The starting design is a 64-residue minibinder, modelled with two helices lying against its target, a four helix bundle protein from Comamonas.

Target sequence: MALTTDLDIYKQASGLLSLAIDVQAQIPRAFRASMGCRIADECVELLVLIGRANAARTGPARAAHIDALLERLEVARFLLRAAHDHKQRLISTSLWTRSIAISDSISKQAHGWLKSARQRP

Starting design: MSLPEYVEEIFEKAIELYKRLGKNKKPKKLLRKFVDLFVAQNLKSDDPKIREIAKKYKKEMDAQ

Predicted structure:
């Protein structure tokens, strides 16, 4: 199970969390509890769900964790977009664009992983 | 990069991010959960190098 290609999604999700910490540094103090911490929470949850999917003993259990991963990824995407589109532009277009590239990579890998997981008992 | 090196890189990055989260209690608790799960999985590895890496990072995380 622990092939290097199987571990790339960890690397991408870690990169998104690293970006979420950079977002914390950019976000004005007034929005850090409501927006900054929420973004960081969601990005760490991605890592937890990847770990659970990797540790799962059955295809259905693994698929359930990957489905949850994809759902939380959409929440993270929404929050990052909201921070960028906010009237006060809470994060730069550069950070937001980088977040899109990373989240797209996670999404593609998760969908492939989901398909594989659904093919197993 | 070899599989043991890749596993070690993931651990190193997780600990770096744990420190960078500073006083953000909830995401640090969640990241600790991730590290604990990754340790548990890699302690069961067929590769003794990966098992030793998991032991090393368990100790490092416990020191946090």
């Amino acid at each position: 199970m622990a092939l290097t290609t199987d571990l790339d999604i960890y690397k991408q999700a870690s990169g998104l969390l690293s970006l979420a910490i950079d977002v914390q540094a950019q976000i004005p103090r007034a929005f850090r509890a409501s927006m900054g911490c929420r973004i960081a929470d969601e990005c760490v949850e991605l890592l937890v769900l990847i770990g659970r999917a990797n540790a799962a003993r059955t295809g259905p259990a693994r698929a359930a964790h990957i489905d949850a991963l994809l759902e939380r990824l959409e929440v993270a995407r929404f929050l990052l977009r909201a921070a960028h589109d906010h009237k006060q532009r809470l994060i730069s277009t550069s950070l937001w664009t980088r977040s899109i590239a990373i989240s797209d990579s996670i999404s593609k890998q998760a969908h492939g992983w989901l398909k594989s997981a659904r093919q197993r008992p | 990069m070899s599989l043991p090196e890749y596993v070690e890189e993931i651990f190193e990055k997780a600990i770096e991010l744990y420190k960078r989260l500073g006083k953000n209690k909830k995401p640090k608790k969640l990241l600790r959960k991730f590290v604990d799960l990754f340790v548990a999985q890699n302690l069961k590895s067929d590769d003794p190098k990966i098992r030793e890496i998991a032991k090393k990072y368990k100790k490092e995380m416990d020191a946090q």

From the binder's first helix, Y6 and I10 rest on target L7, L17 and L21 lie against target I21, and R20 pairs with target D22. Its second helix runs from K26, beside target D41, through L30, L31 and F34 on a largely hydrophobic surface, to Q41 at target N54.

Every structure and binding outcome here comes from prediction, with nothing measured. Each round makes one mutation in the template, the best binder so far.

## Round 1: Q41E

Does Q41E favour binding or disfavour it? The prediction favours it, and E41 enters the template.

Q41, on the second helix, hydrogen-bonds to target N54. The negatively charged glutamate gives up that bond and rests on target A55, while binder P27 loosens from target D41. These contacts do not explain the gain.

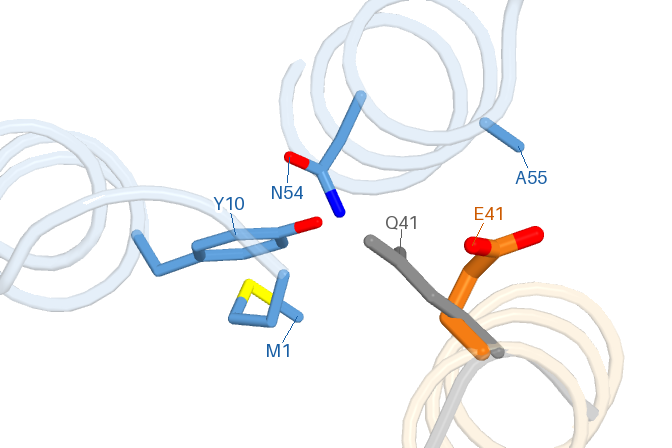
Q41E near target Y10, N54 and A55, with the old side chain gray, the new one orange and target residues blue. Here and below, any dashes link polar atoms that lie close in one sampled model; the description keeps to bonds found in a majority of the models.

## Round 2: L30N

May I ask whether L30N is bad news for binding? Yes, the predicted news is very bad.

Leucine on the second helix covers target V44, and with asparagine the model finds no reliable placement for the binder. A polar amide is probably a poor partner for valine, which offers no side-chain hydrogen bonds.

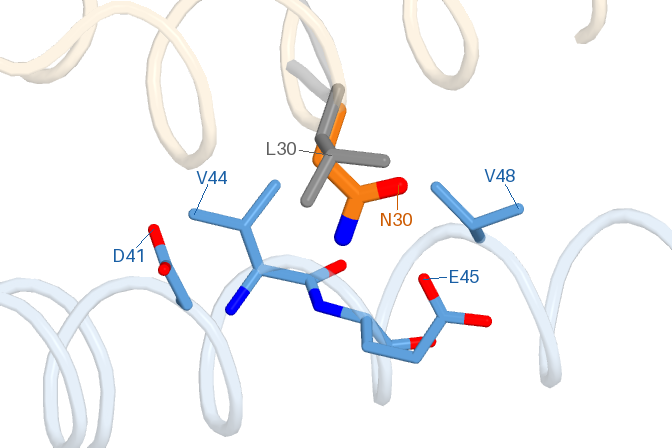
L30N laid onto the earlier pose, near target V44 and V48.

## Round 3: K26N

Does K26N reduce affinity for the target? Yes, predicted affinity falls sharply.

K26, early in the second helix, lies against target D41 and forms a salt bridge with it. The variant has no convincing bound structure, perhaps because asparagine lacks both lysine's reach and its charge.

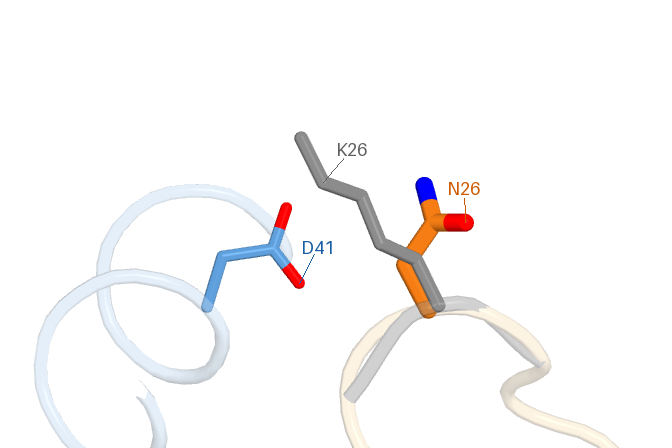
K26N laid onto the earlier pose, near target D41.

## Round 4: F34I

Would you call the F34I variant better, worse or a tie? Much worse, as modelled.

F34, midway along the second helix, contacts target Y10 and L47. With isoleucine, the docking becomes uncertain. This smaller, branched side chain probably cannot fill the space of a flat ring.

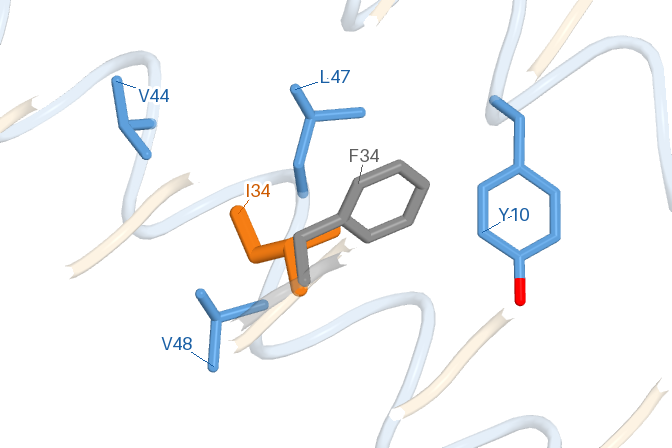
F34I laid onto the earlier pose, near target Y10 and L47.

## Round 5: F34L

Could F34L cost the binder some grip? Yes, the predicted grip loosens greatly.

Leucine branches farther from the backbone than isoleucine, yet it too leaves the binding arrangement unresolved. The site at target Y10 and L47 seems to need phenylalanine's size or aromatic face as well as its hydrophobicity.

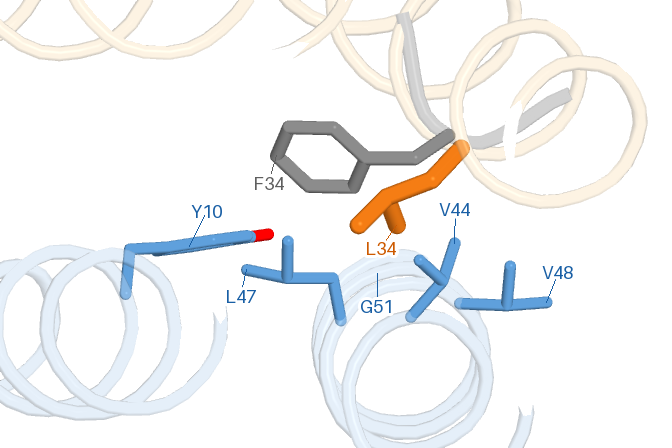
F34L laid onto the earlier pose, near target Y10 and L47.

## Round 6: L17I

Is L17I an improvement over the template? No, it is predicted to be a long step backward.

The binder's L17, on the first helix, nestles against target S14, L17 and S18. Its isomer yields no trustworthy complex. Branching next to the backbone may put bulk where this close fit has no room.

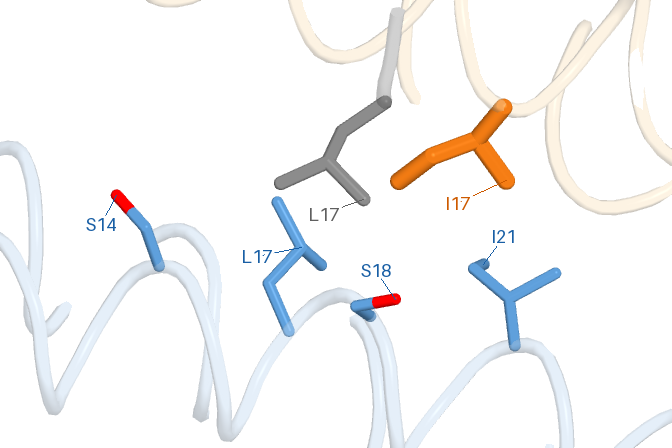
L17I near target S14, L17, S18 and I21.

## Round 7: N42Y

Does N42Y help binding or hinder it? In the model, it hinders it severely.

N42, on the second helix, only grazes target M1, yet tyrosine leaves the binder without a clear position. The large ring might crowd this edge, but so faint a contact explains little.

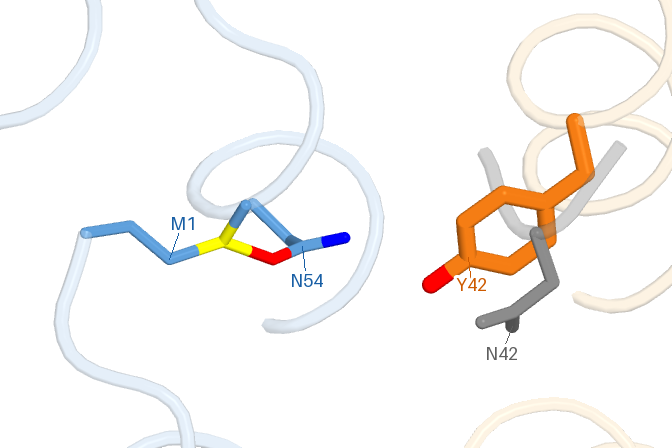
N42Y near target M1 and N54.

## Round 8: R20K

Is R20K bad news for the binder? Yes, binding is expected to suffer badly.

From the first helix, R20 hydrogen-bonds to target S18, leans on target I21 and makes a salt bridge with target D22. Lysine keeps the charge, but no dependable complex emerges. Arginine's broad guanidinium group can probably serve both polar partners in a way a single amine cannot.

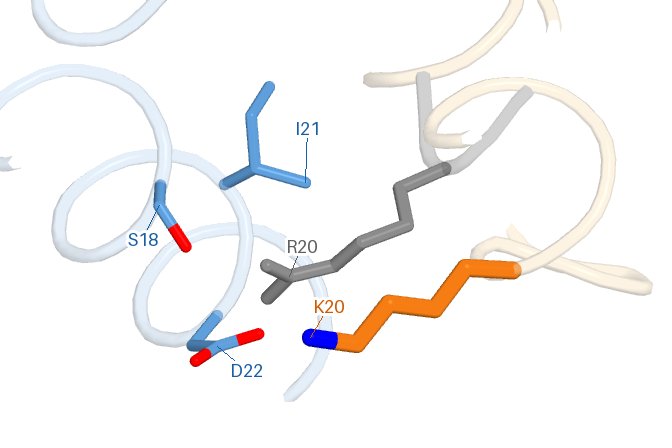
R20K near target S18, I21 and D22.

## Round 9: K13I

Does K13I lower affinity? Yes, computed affinity drops steeply.

K13, on the first helix, just brushes target S14 and S18. With isoleucine, the model cannot settle on a binding mode. A stiff, hydrophobic group may suit these polar surroundings poorly, though the contacts offer little evidence.

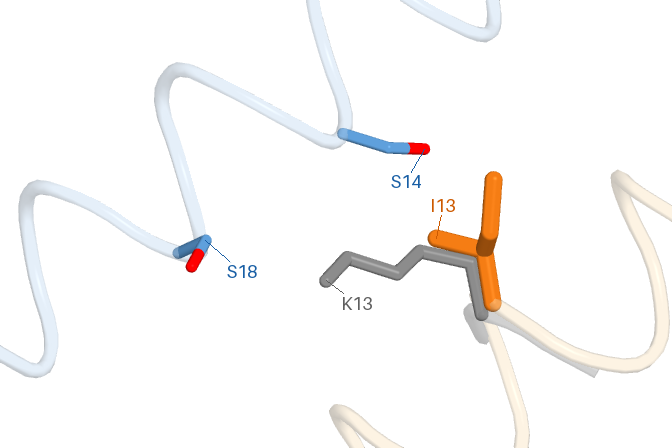
K13I near target S14 and S18.

## Round 10: L17A

Is L17A better, worse or a tie? Worse, by prediction, though less drastically than L17I.

The binder's placement is again uncertain. Alanine probably leaves a gap where leucine meets target S14, L17 and S18. Together, the two variants suggest that both volume and shape matter here.

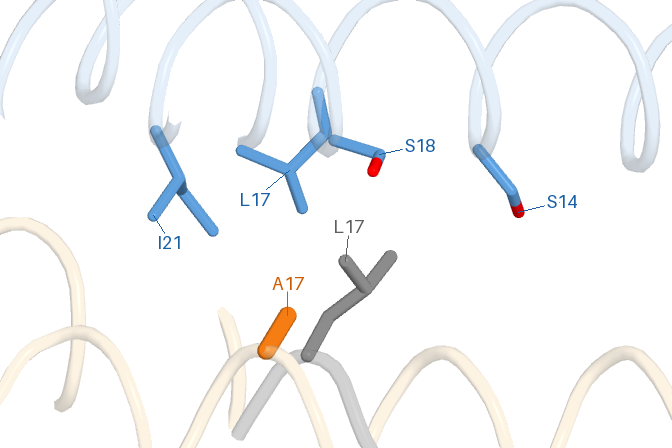
L17A near target S14, L17 and S18.

## Round 11: L37Y

Could L37Y weaken the binder's hold? Yes, the modelled hold is far weaker.

L37, on the second helix, makes only glancing contact with target V48 and R52. The tyrosine variant has no credible docked structure, possibly because its ring is too large to fit against the target helix.

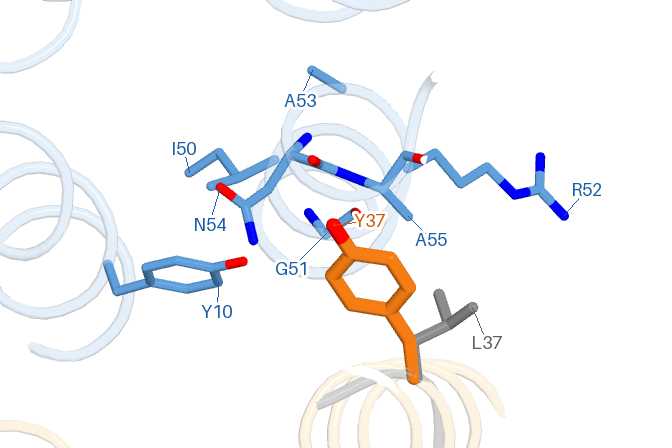
L37Y laid onto the earlier pose, near target G51, R52 and A55.

## Round 12: K33E

Does K33E improve on the template? Yes, it is a large predicted improvement, and E33 is carried forward.

K33, on the second helix, rests on target V48 but holds a positive charge close to target R52. Glutamate keeps the valine contact and forms a salt bridge with the arginine. Turning repulsion into attraction is the likely cause. Binder L3 also settles onto target T4, and binder L37 onto target G51.

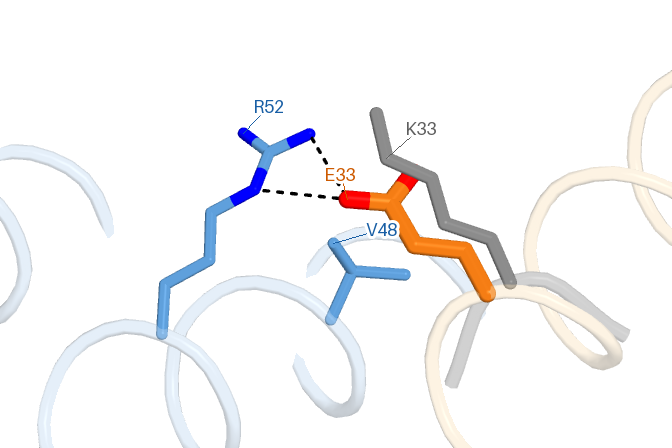
K33E near target V48 and R52.

## Round 13: E33L

Does E33L favour binding or disfavour it? The calculation strongly disfavours it.

Leucine still touches target V48, but the salt bridge with target R52 disappears, along with the new contacts of binder L3 and L37. Since leucine also avoids lysine's repulsion, the attraction itself appears to be valuable.

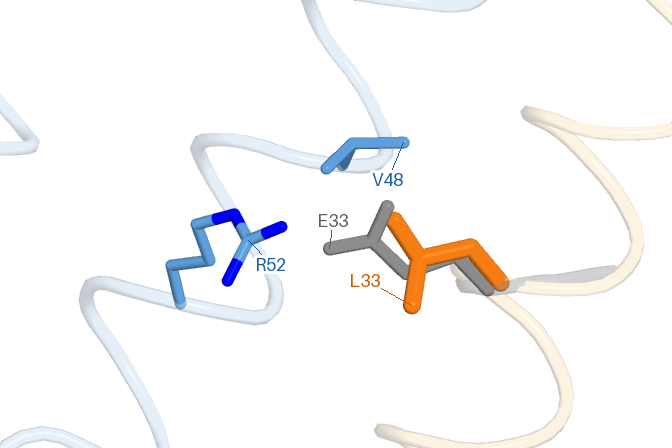
E33L near target V48 and R52.

## Round 14: P27Q

Should we take P27Q as bad news for binding? No, the prediction brings good news, and Q27 joins the template.

P27, near the start of the second helix, barely reaches target D41 and V44. Glutamine lies across target A40, D41 and V44, and hydrogen-bonds to D41 and the backbone of target C37. Its length and hydrogen-bond donors, which proline lacks, plausibly account for the gain. Binder F34 also picks up target V48, although binder L17 slips off target I21 and binder E41 off target A55.

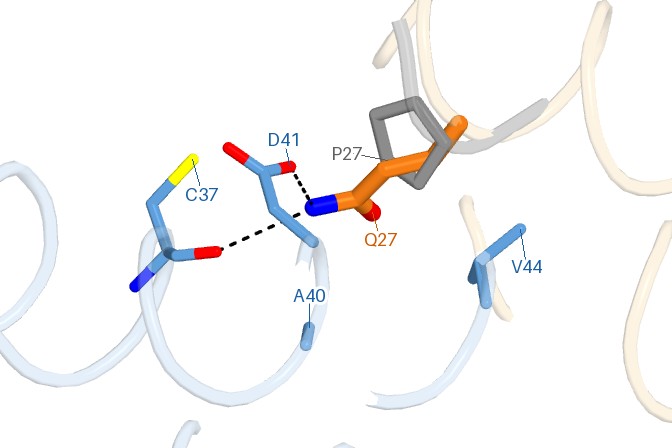
P27Q near target C37, A40, D41 and V44.

## Round 15: F34I

Does F34I reduce affinity in the current template? Yes, predicted affinity again falls a long way.

The ring now spans target Y10, L47 and V48, and isoleucine once more gives no reliable complex. The added contacts elsewhere apparently cannot make up for its loss.

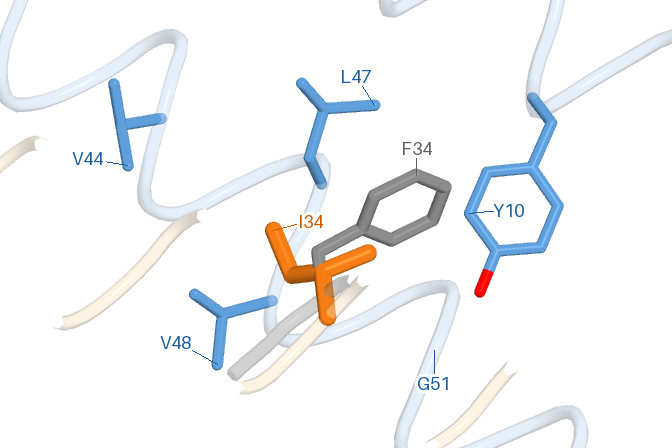
F34I near target Y10, L47 and V48.

## Round 16: K13E

Is K13E better, worse or a tie? Roughly a tie in the model, so K13 stays.

Where lysine skims target S14 and S18, glutamate lies against target K11 and forms a salt bridge. Meanwhile, binder Y6 loses a hydrogen bond to target D8, which may cancel the benefit. Position 13 seems to accept a flexible side chain of either charge more readily than isoleucine.

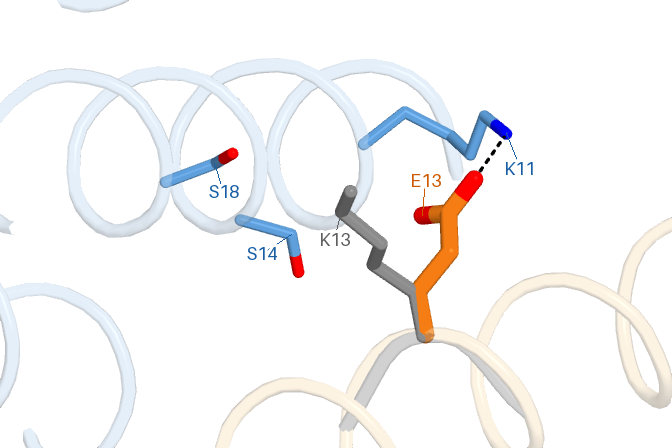
K13E near target K11, S14 and S18.

## Round 17: E41Q

Could reverting with E41Q cost some grip? No, the predicted grip stays about the same, and the template keeps E41.

Glutamate now rests on target M1 and N54. Glutamine stays against N54 and hydrogen-bonds to it and to target Y10. The advantage glutamate shows in round 1 therefore seems to depend on the rest of the binder.

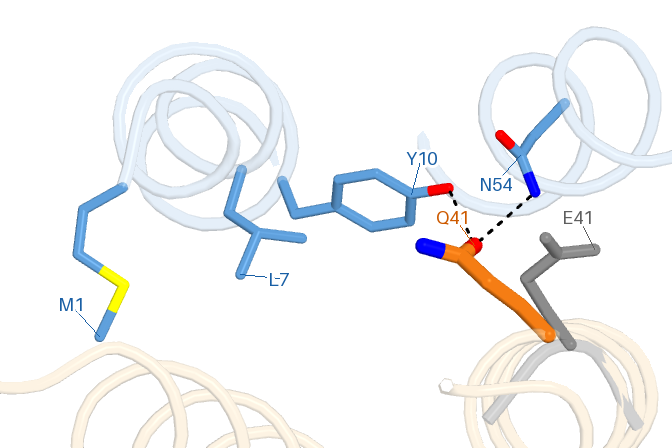
E41Q near target M1, Y10 and N54.

## Round 18: K44R

Is K44R an improvement over the template? No, it is predicted to be on par, and K44 remains.

Neither side chain makes lasting contact with the target from this spot on the second helix, so exchanging one positive residue for another probably leaves the interface much as it is.

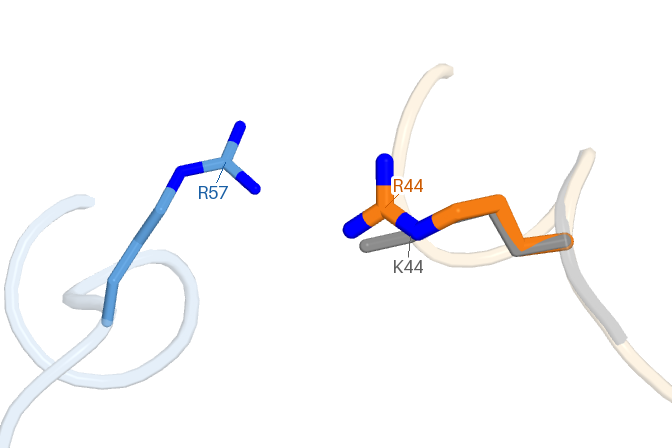
K44R shown with target R57.

## Round 19: L37N

Does L37N work for binding or against it? Heavily against it, according to the model.

L37 now lies on target G51 and R52, whereas asparagine keeps no steady contact. Binder E33 and F34 both lose target V48, and new contacts from binder Y6 to target D8 and binder E41 to target A55 do not compensate. Taken with L37Y, this suggests that the flat patch at the glycine suits a medium-sized hydrophobic side chain.

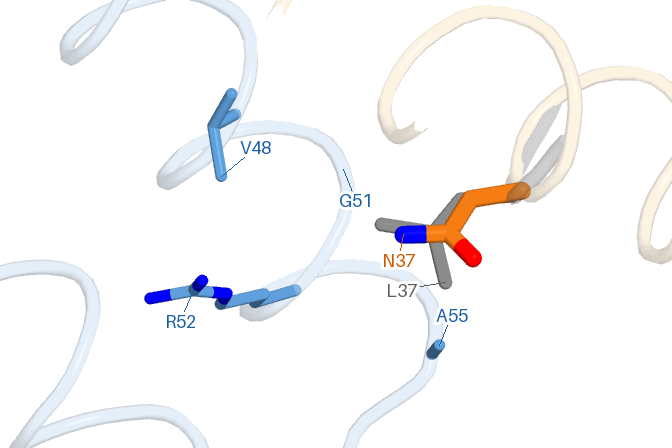
L37N near target V48, G51 and R52.

## What the target wants

The best design combines Q41E, K33E and P27Q. It is predicted to bind far better than the start, with a confidently modelled interface.

Final design: MSLPEYVEEIFEKAIELYKRLGKNKKQKKLLREFVDLFVAENLKSDDPKIREIAKKYKKEMDAQ

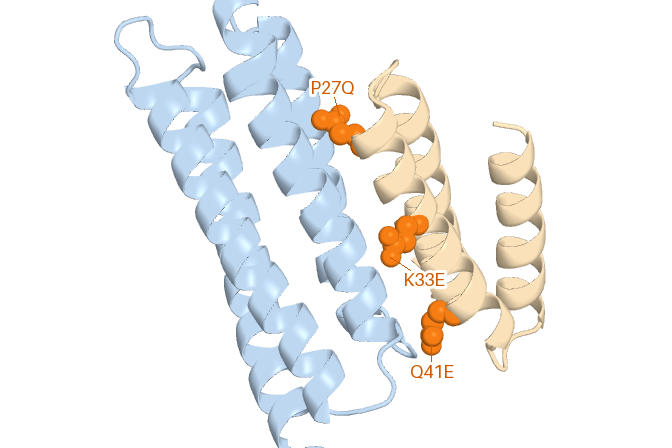
The final complex, with the target pale blue, the binder pale orange and the side chains that differ from the start as orange spheres.

The predictions favour a closely fitted hydrophobic centre. On the binder, that means leucine at 17 against target S14, L17 and S18, leucine at 30 over target V44 and V48, phenylalanine at 34 on target Y10, L47 and V48, and leucine at 37 over target G51. Binder L3, Y6, I10, L21 and F38 add contacts, but their preferences are untested.

Around that centre, the predictions favour matched polar partners: arginine at 20 for target S18 and D22, lysine at 26 and glutamine at 27 for target D41, and glutamate at 33 for target R52. There is some freedom at binder positions 13 (lysine or glutamate), 41 (glutamate or glutamine, in the final design) and 44 (lysine or arginine).

They argue against asparagine at 26, 30 or 37, tyrosine at 37 or 42, isoleucine at 13, and a positive or merely hydrophobic residue at 33. Even conservative-looking swaps at 17, 20 and 34 are best avoided, since each one tried is predicted to weaken binding greatly.